# Mutating a minibinder against an SCP domain-containing protein

The target was an SCP domain-containing protein from Pentapetalae, possibly a single domain of it: MEMCKISLAVFCLLCGPYGENLAGSIGDVSGTRAVQLWVSEKADYNYNSNSCAPGKVCGHYTQVVWRNSVRIGCAKVRCSTSGTFITCNYAPPGNYVGQRPY

The starting binder had 63 residues: QPEVEVRALSDEEMEGVLREIERFNREDVPPSAPEVAERLAKLLRHWKPARQAAIDRLAAALQ

Predicted complex (target, then binder):
Amino acid sequence: MEMCKISLAVFCLLCGPYGENLAGSIGDVSGTRAVQLWVSEKADYNYNSNSCAPGKVCGHYTQVVWRNSVRIGCAKVRCSTSGTFITCNYAPPGNYVGQRPY
Amino acid sequence: QPEVEVRALSDEEMEGVLREIERFNREDVPPSAPEVAERLAKLLRHWKPARQAAIDRLAAALQ
Repeated sequence: MEMCKISLAVFCLLCGPYGENLAGSIGDVSGTRAVQLWVSEKADYNYNSNSCAPGKVCGHYTQVVWRNSVRIGCAKVRCSTSGTFITCNYAPPGNYVGQRPY
Repeated sequence: QPEVEVRALSDEEMEGVLREIERFNREDVPPSAPEVAERLAKLLRHWKPARQAAIDRLAAALQ
């Protein structure tokens, strides 16, 4: 199944860089569902080591809870042939290597 | 080539997003540090202006 291309243009060039979370579905996907999917990664995140379980991804969760990210904007992106995505953009961006989300 | 349409989430949809983040922050993020609560309060105060401007520029960039 081929995903619709989501380019770097999703970031706001005049608003500065953003952190970004994406969630996609062949059918529709709500912003609430997207958040649920992103925060489900907490189950694999180890705060004491600031690491993710081997073979897993935790970066959506850590961006949601990132201590410095105080602005958020979201959009729905519809691809005519590939389904729907929710994108949420965060400012300031989070997920800096070596930093804890909280 | 596939059409790509971008639409800002409505105010109602964004309220759902923010409410789910708030719920998760309250119930599942330990410890409940003051920094997290302050972050959520700032996010709630500013989301509309940042959301609208950022989304409008994203939509324009994709056209």

The site combined strands and helices. The binder's opening strand and flanking loops made backbone hydrogen bonds with target Cys74, Lys76, Arg78 and Ser80. Its first helix lay along the target helix bearing Val35 and Val39, while later segments reached target Val64 and the stretch from Val70 to Ala75.

All structures and outcomes here came from computed predictions, not from measurements. Each design was made from the best so far, the incumbent, and compared with it.

## 1. Position 49

Glutamate in place of Pro49 left predicted affinity about the same. Neither residue made steady contact with the target from this spot in the binder's third helix, which may explain why trading a rigid ring for a charge mattered so little. The starting design remained the incumbent.

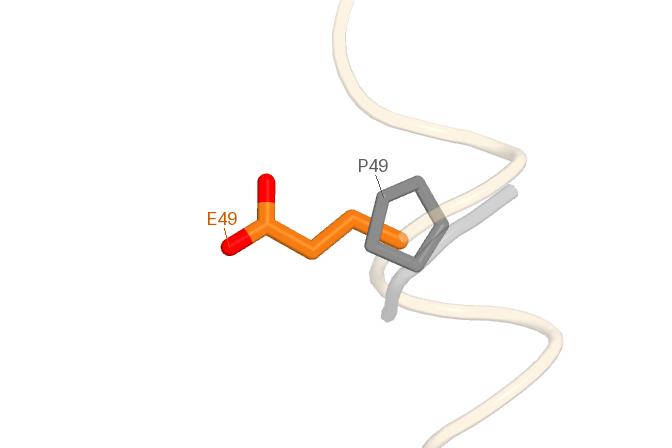
Glutamate (orange) in place of Pro49 (gray), with no target residue, otherwise blue, close enough to draw. Each close-up shows one of several predicted models, with close polar atoms joined by dashes; only those that persist from model to model count as bonds in the text.

## 2. Position 43

Methionine in place of Leu43 scored level with the incumbent and was not kept. Both hydrophobic residues rested against target Val70 and Ile72 from a binder loop. Methionine added a backbone hydrogen bond with Val70, without evident benefit.

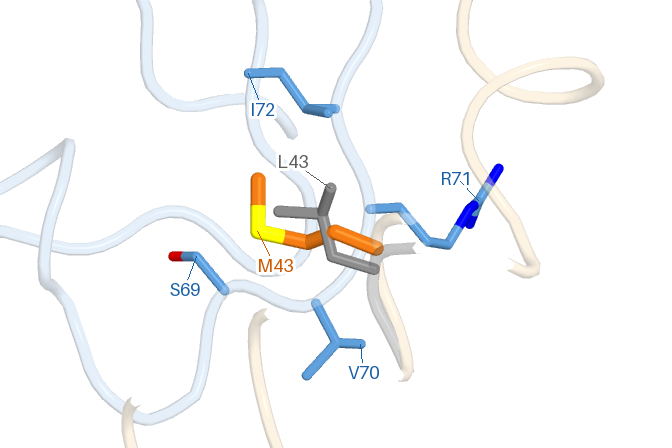
Methionine in place of Leu43, near target Val70, Arg71 and Ile72.

## 3. Position 58

With isoleucine in place of Leu58, predicted affinity held steady. The leucine, in the third helix, had only grazed target Phe11 and Cys12, whereas its isomer settled against Phe11. That small rearrangement did not displace the incumbent.

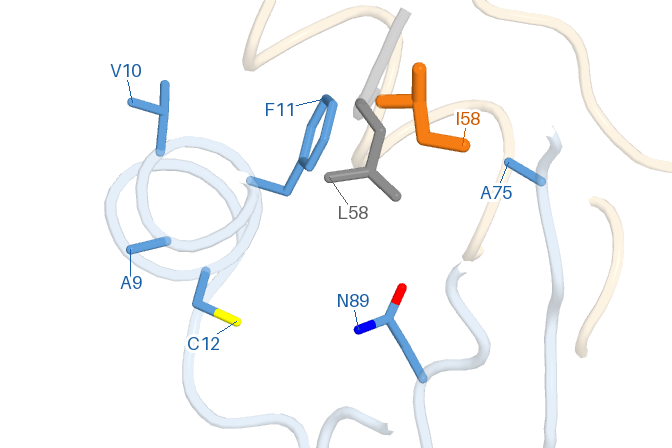
Isoleucine in place of Leu58, near target Phe11 and Cys12.

## 4. Positions 4 and 17

Isoleucine in place of both Val4 and Val17 lowered predicted affinity. Binder Val4, in the strand, had touched target Cys4, and Val17, in the first helix, had lain against target Gly31. The rejected variant could not be placed reliably. A close approach to glycine may leave little room for an extra carbon, but neither mutation was tested alone.

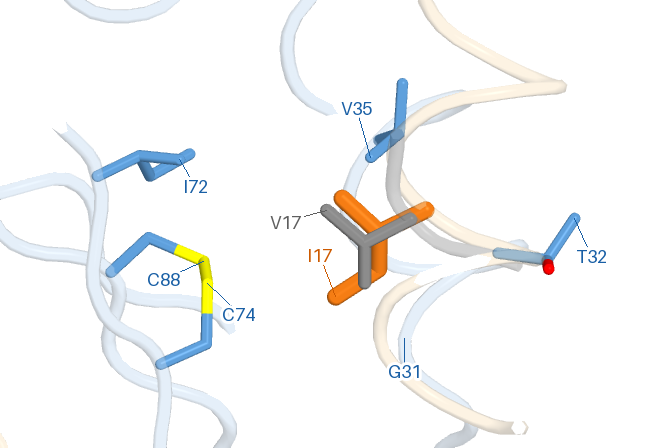
Isoleucine in place of Val17, near target Gly31, Thr32 and Cys74.

## 5. Positions 24 and 39

Tyrosine in place of both Phe24 and Arg39 produced a rough tie, and the incumbent stayed. In the first helix, Tyr24 kept phenylalanine's contact with target Val39 and added Val35, but lost Lys42, Tyr61 and Val65. In the second, Tyr39 gave up arginine's hydrogen bonds to the target backbone and merely brushed Arg67 and Val70. Binder Pro30 newly met target Tyr102, perhaps compensating in part.

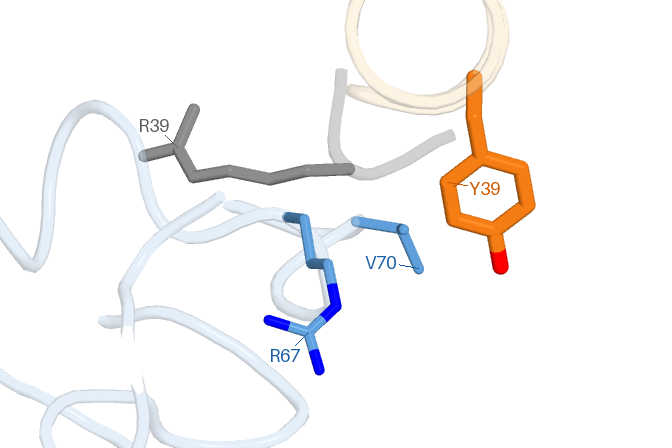
Tyrosine in place of Arg39, near target Arg67 and Val70, with the old binder laid onto the new pose.

## 6. Positions 39 and 43

Leucine in place of Arg39, with tyrosine in place of Leu43, made predicted affinity fall sharply. No dependable pose emerged, and both were discarded. Leucine's side chain cannot reproduce arginine's hydrogen bonds to the backbone of target Val64, Trp66 and Ser69. Design 5 had tolerated losing them, however, so a bulky tyrosine beside target Val70 and Ile72, or the combination, may have been responsible.

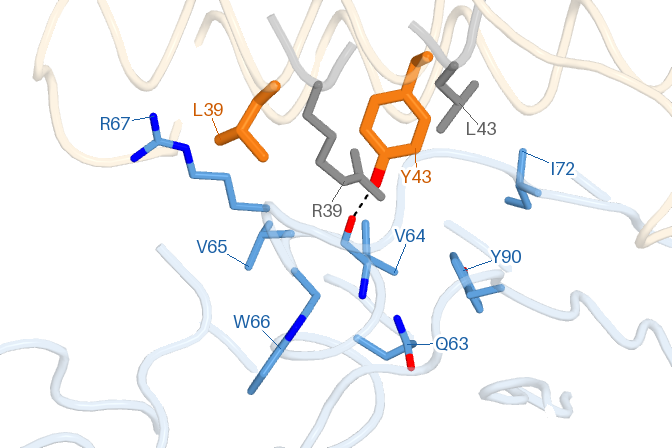
Leucine in place of Arg39 and tyrosine in place of Leu43, near target Val64, Trp66 and Ile72.

## 7. Position 24

Tryptophan in place of Phe24 was inferior by the score and was dropped. Phenylalanine had nestled among target Val39, Lys42, Tyr61 and Val65, while the variant's placement was uncertain. Since tyrosine had been tolerated in design 5, this patch plausibly fitted a single ring better than a fused pair.

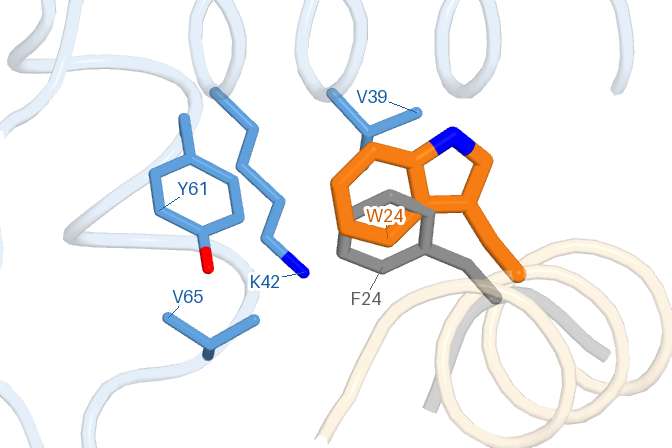
Tryptophan in place of Phe24, near target Val39, Lys42, Tyr61 and Val65.

## 8. Positions 9 and 17

With valine in place of Leu9 and arginine in place of Val17, predicted affinity was far lower, and the incumbent stood. Binder Leu9 had covered target Cys74, Ala75 and Lys76 from a loop. Shortening it could have removed packing, and a long, charged arginine could have crowded target Gly31. Without a trustworthy pose or separate mutations, these explanations could not be distinguished.

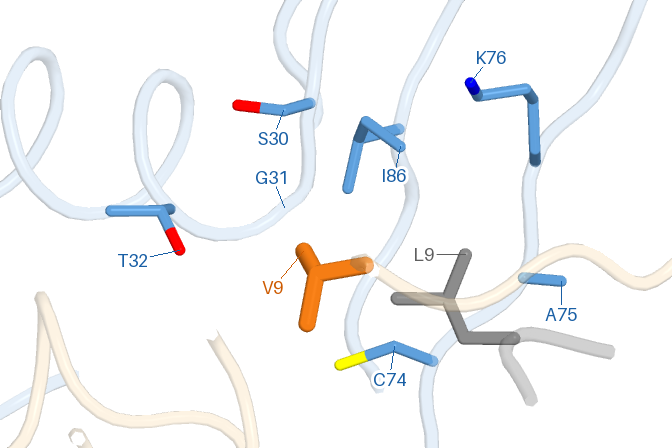
Valine in place of Leu9, laid onto the earlier pose near target Cys74, Ala75 and Lys76.

## 9. Positions 20 and 24

Phenylalanine in place of Glu20 and tyrosine in place of Phe24 proved far inferior by the score. Glu20 had stretched from the first helix across target Thr32, Val35 and Gln36, a partly polar surface that may suit a rigid aromatic poorly. Tyr24's earlier tolerance cast suspicion on Phe20, but this discarded design had no reliable pose to inspect.

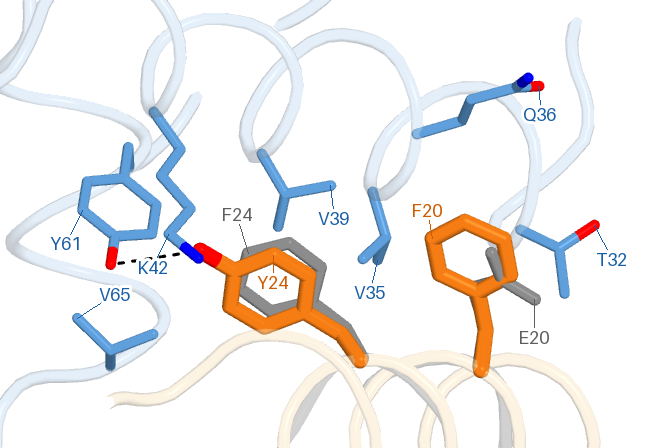
Phenylalanine in place of Glu20 and tyrosine in place of Phe24, near target Thr32, Val35, Gln36 and Val39.

## 10. Position 51

With phenylalanine in place of Arg51, predicted affinity rose. From the third helix, arginine had contacted only target Gly73; the ring spread over Gly73, Cys74, Ala75 and Asn89. Small residues leave a strand's surface accessible, and a flat, nonpolar ring probably covered it better than a flexible, charged chain. Binder Trp47 also gained contact with target Ile72, while binder Phe24 lost target Val65. This design became the incumbent.

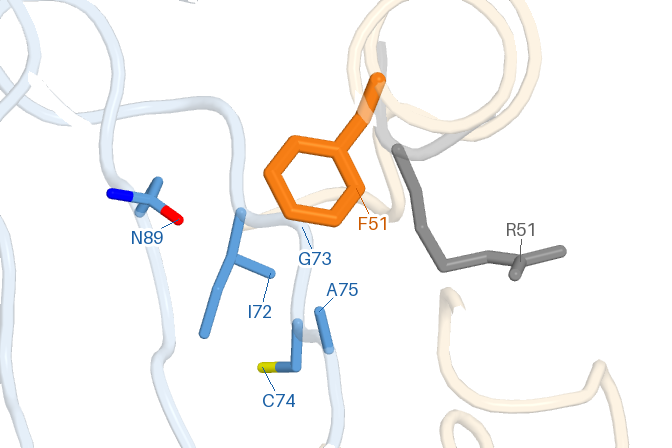
Phenylalanine in place of Arg51, near target Gly73, Cys74, Ala75 and Asn89.

## 11. Positions 3 and 4

Glutamine in place of Glu3 and alanine in place of Val4 made no appreciable difference to predicted affinity, and neither was kept. Position 3 bonded to target Ser80 through its backbone, which glutamine preserved. Position 4 only skimmed the target with either side chain. Binder Leu62 picked up target Ile6 to no clear advantage.

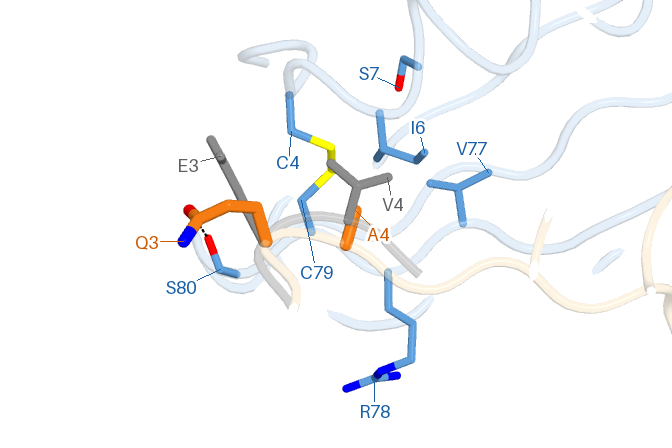
Glutamine in place of Glu3 and alanine in place of Val4, near target Cys4, Arg78 and Ser80.

## 12. Position 7

Given tyrosine in place of Arg7, predicted affinity fell, so arginine stayed. Locally, this strand mutation looked attractive: it removed a positive charge beside target Lys76, kept the backbone bond there, and added packing against Lys76 and Arg78 and a hydrogen bond to Arg78. Farther away, binder Leu44 lost its packing against target Val70, and binder Arg45 lost backbone bonds to target Val70 and Ile72. The local contacts did not explain the decline, and the distant losses were not shown to cause it.

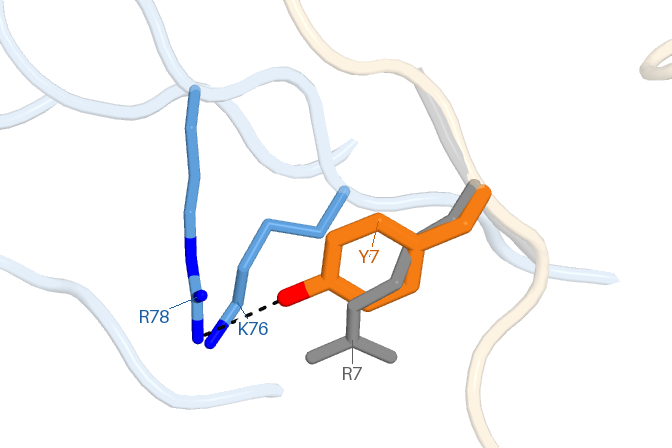
Tyrosine in place of Arg7, near target Lys76 and Arg78.

## 13. Position 44

Glutamine in place of Leu44 roughly matched the incumbent's score and was not adopted. This loop residue exchanged hydrophobic contact with target Val70 and Ile72 for a backbone bond to Val70. Binder Arg45 lost the same bonds as in design 12, suggesting that their loss alone need not be costly.

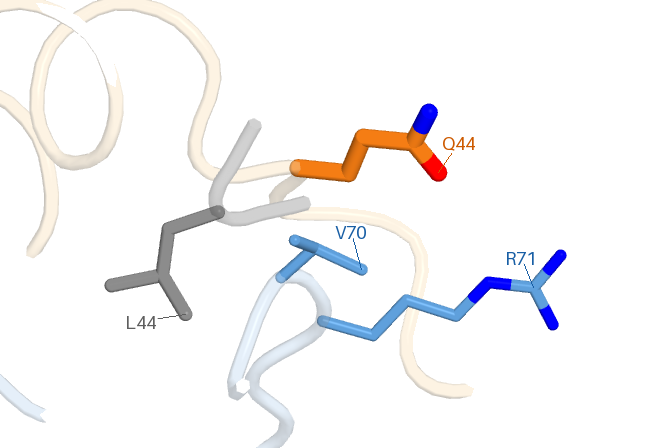
Glutamine in place of Leu44, near target Val70 and Arg71, with the old binder laid onto the new pose.

## 14. Positions 43 and 47

Methionine in place of Leu43, together with proline in place of Trp47, was superior by the score, and both joined Phe51 in the incumbent. Met43 leaned on target Ile72, whereas leucine had only lightly touched Val70. Pro47 retained contact with target Arg71 but gave up tryptophan's contacts with Tyr18, Ile72 and Ala91, including a backbone bond to Ile72.

Binder Leu40 gained target Val64. Binder Leu44 traded packing against target Val70 and Ile72 for contact with Arg71 and a backbone bond to Val70, while binder Arg45 lost its bond to Val70. Proline restricts backbone rotation and may have favored this loop arrangement. Methionine had been neutral in design 2, but on a different background, so credit belonged to the pair.

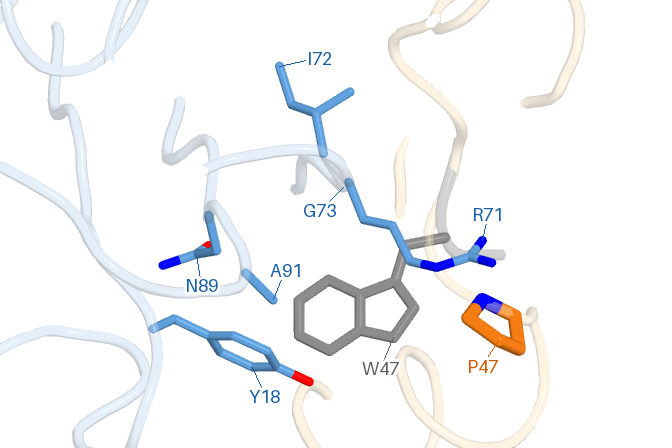
Proline in place of Trp47, near target Tyr18, Arg71, Ile72 and Ala91.

## 15. Positions 44 and 51

Arginine in place of Leu44 and proline in place of Phe51 sent predicted affinity steeply down and were rejected. Arg44 had no lasting target contact, losing leucine's backbone bonds to Val70 and Ile72. Pro51 touched target Gly73 and Asn89 but not Cys74, and binder His46 lost packing against target Tyr18 and Ile72. Repulsion from target Arg71 and a proline-distorted helix were both plausible causes.

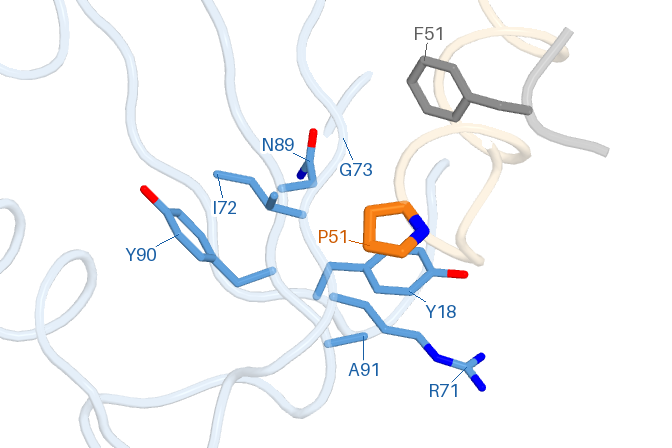
Proline in place of Phe51, near target Gly73 and Asn89, with the old binder laid onto the new pose.

## 16. Positions 7 and 36

With glutamate in place of Arg7 and isoleucine in place of Val36, predicted affinity was lower, and the incumbent held. Glu7 removed the like-charge pairing with target Lys76 and kept the backbone bond. In the second helix, Ile36 met target Val65 and Tyr102, as valine had. Binder Glu20 gained a hydrogen bond to target Gln36, while binder Pro47 lost target Arg71. These contacts offered no clear explanation.

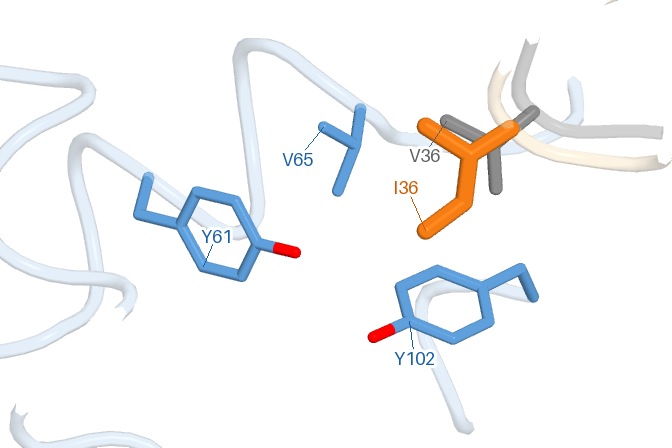
Isoleucine in place of Val36, near target Tyr61, Val65 and Tyr102.

## 17. Position 50

Aspartate in place of Ala50 was far inferior by the score and was not kept. Neither residue steadily touched the target, yet contacts shifted elsewhere. Despite some gains, binder Gly16 and Arg45 lost hydrogen bonds to target Thr32 and Arg71, respectively, and binder Val17 left target Cys74. Aspartate favors helices much less than alanine does, so it may have acted indirectly by unsettling the third helix.

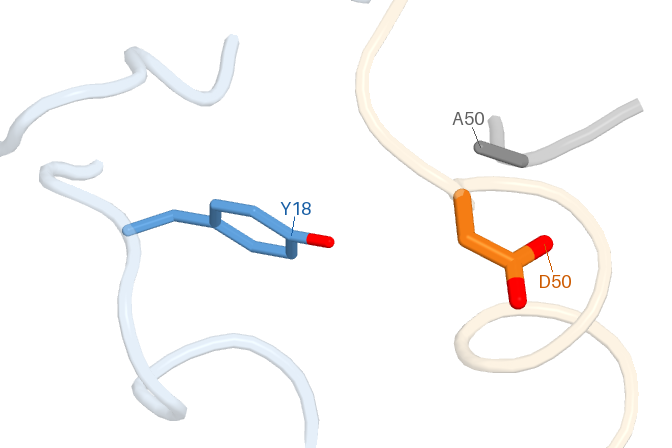
Aspartate in place of Ala50, near target Tyr18.

## The best design and what the target favored

Design 14 was best overall, with far higher predicted affinity than the start. It carried Met43, Pro47 and Phe51: QPEVEVRALSDEEMEGVLREIERFNREDVPPSAPEVAERLAKMLRHPKPAFQAAIDRLAAALQ

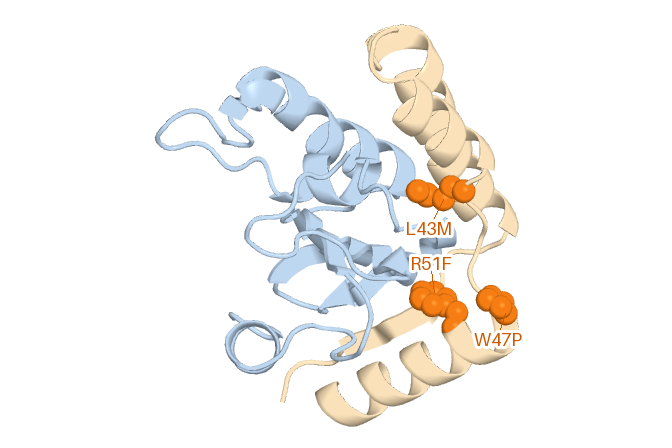
The final complex, with the target pale blue, the binder pale orange and side chains differing from the start as orange spheres.

The predictions favored a binder whose positions 3, 5, 7 and 9 paired through their backbones with the target from Ser80 to Cys74. The clearest side-chain preference was phenylalanine over arginine at binder position 51, covering target Gly73 and Cys74. Methionine at 43 and proline at 47 were favored together, in a loop where Leu44 and His46 hydrogen-bonded to the backbone of target Ile72 and its neighbors.

Against the target's helices, the best model kept compact, hydrophobic Val17 and Ile21, flexible Glu20 and the single ring of Phe24. Binder Arg39 supplied hydrogen bonds, though one design managed without them.

The predictions argued against tryptophan at binder position 24, tyrosine at 7 and aspartate at 50. From paired mutations only, they also cautioned against enlarging Val17, shortening Leu9, and placing phenylalanine at 20, leucine at 39, tyrosine at 43, arginine at 44 or proline at 51. Both designs that replaced Arg7 scored lower, so the predictions favored keeping it despite the like charge on target Lys76.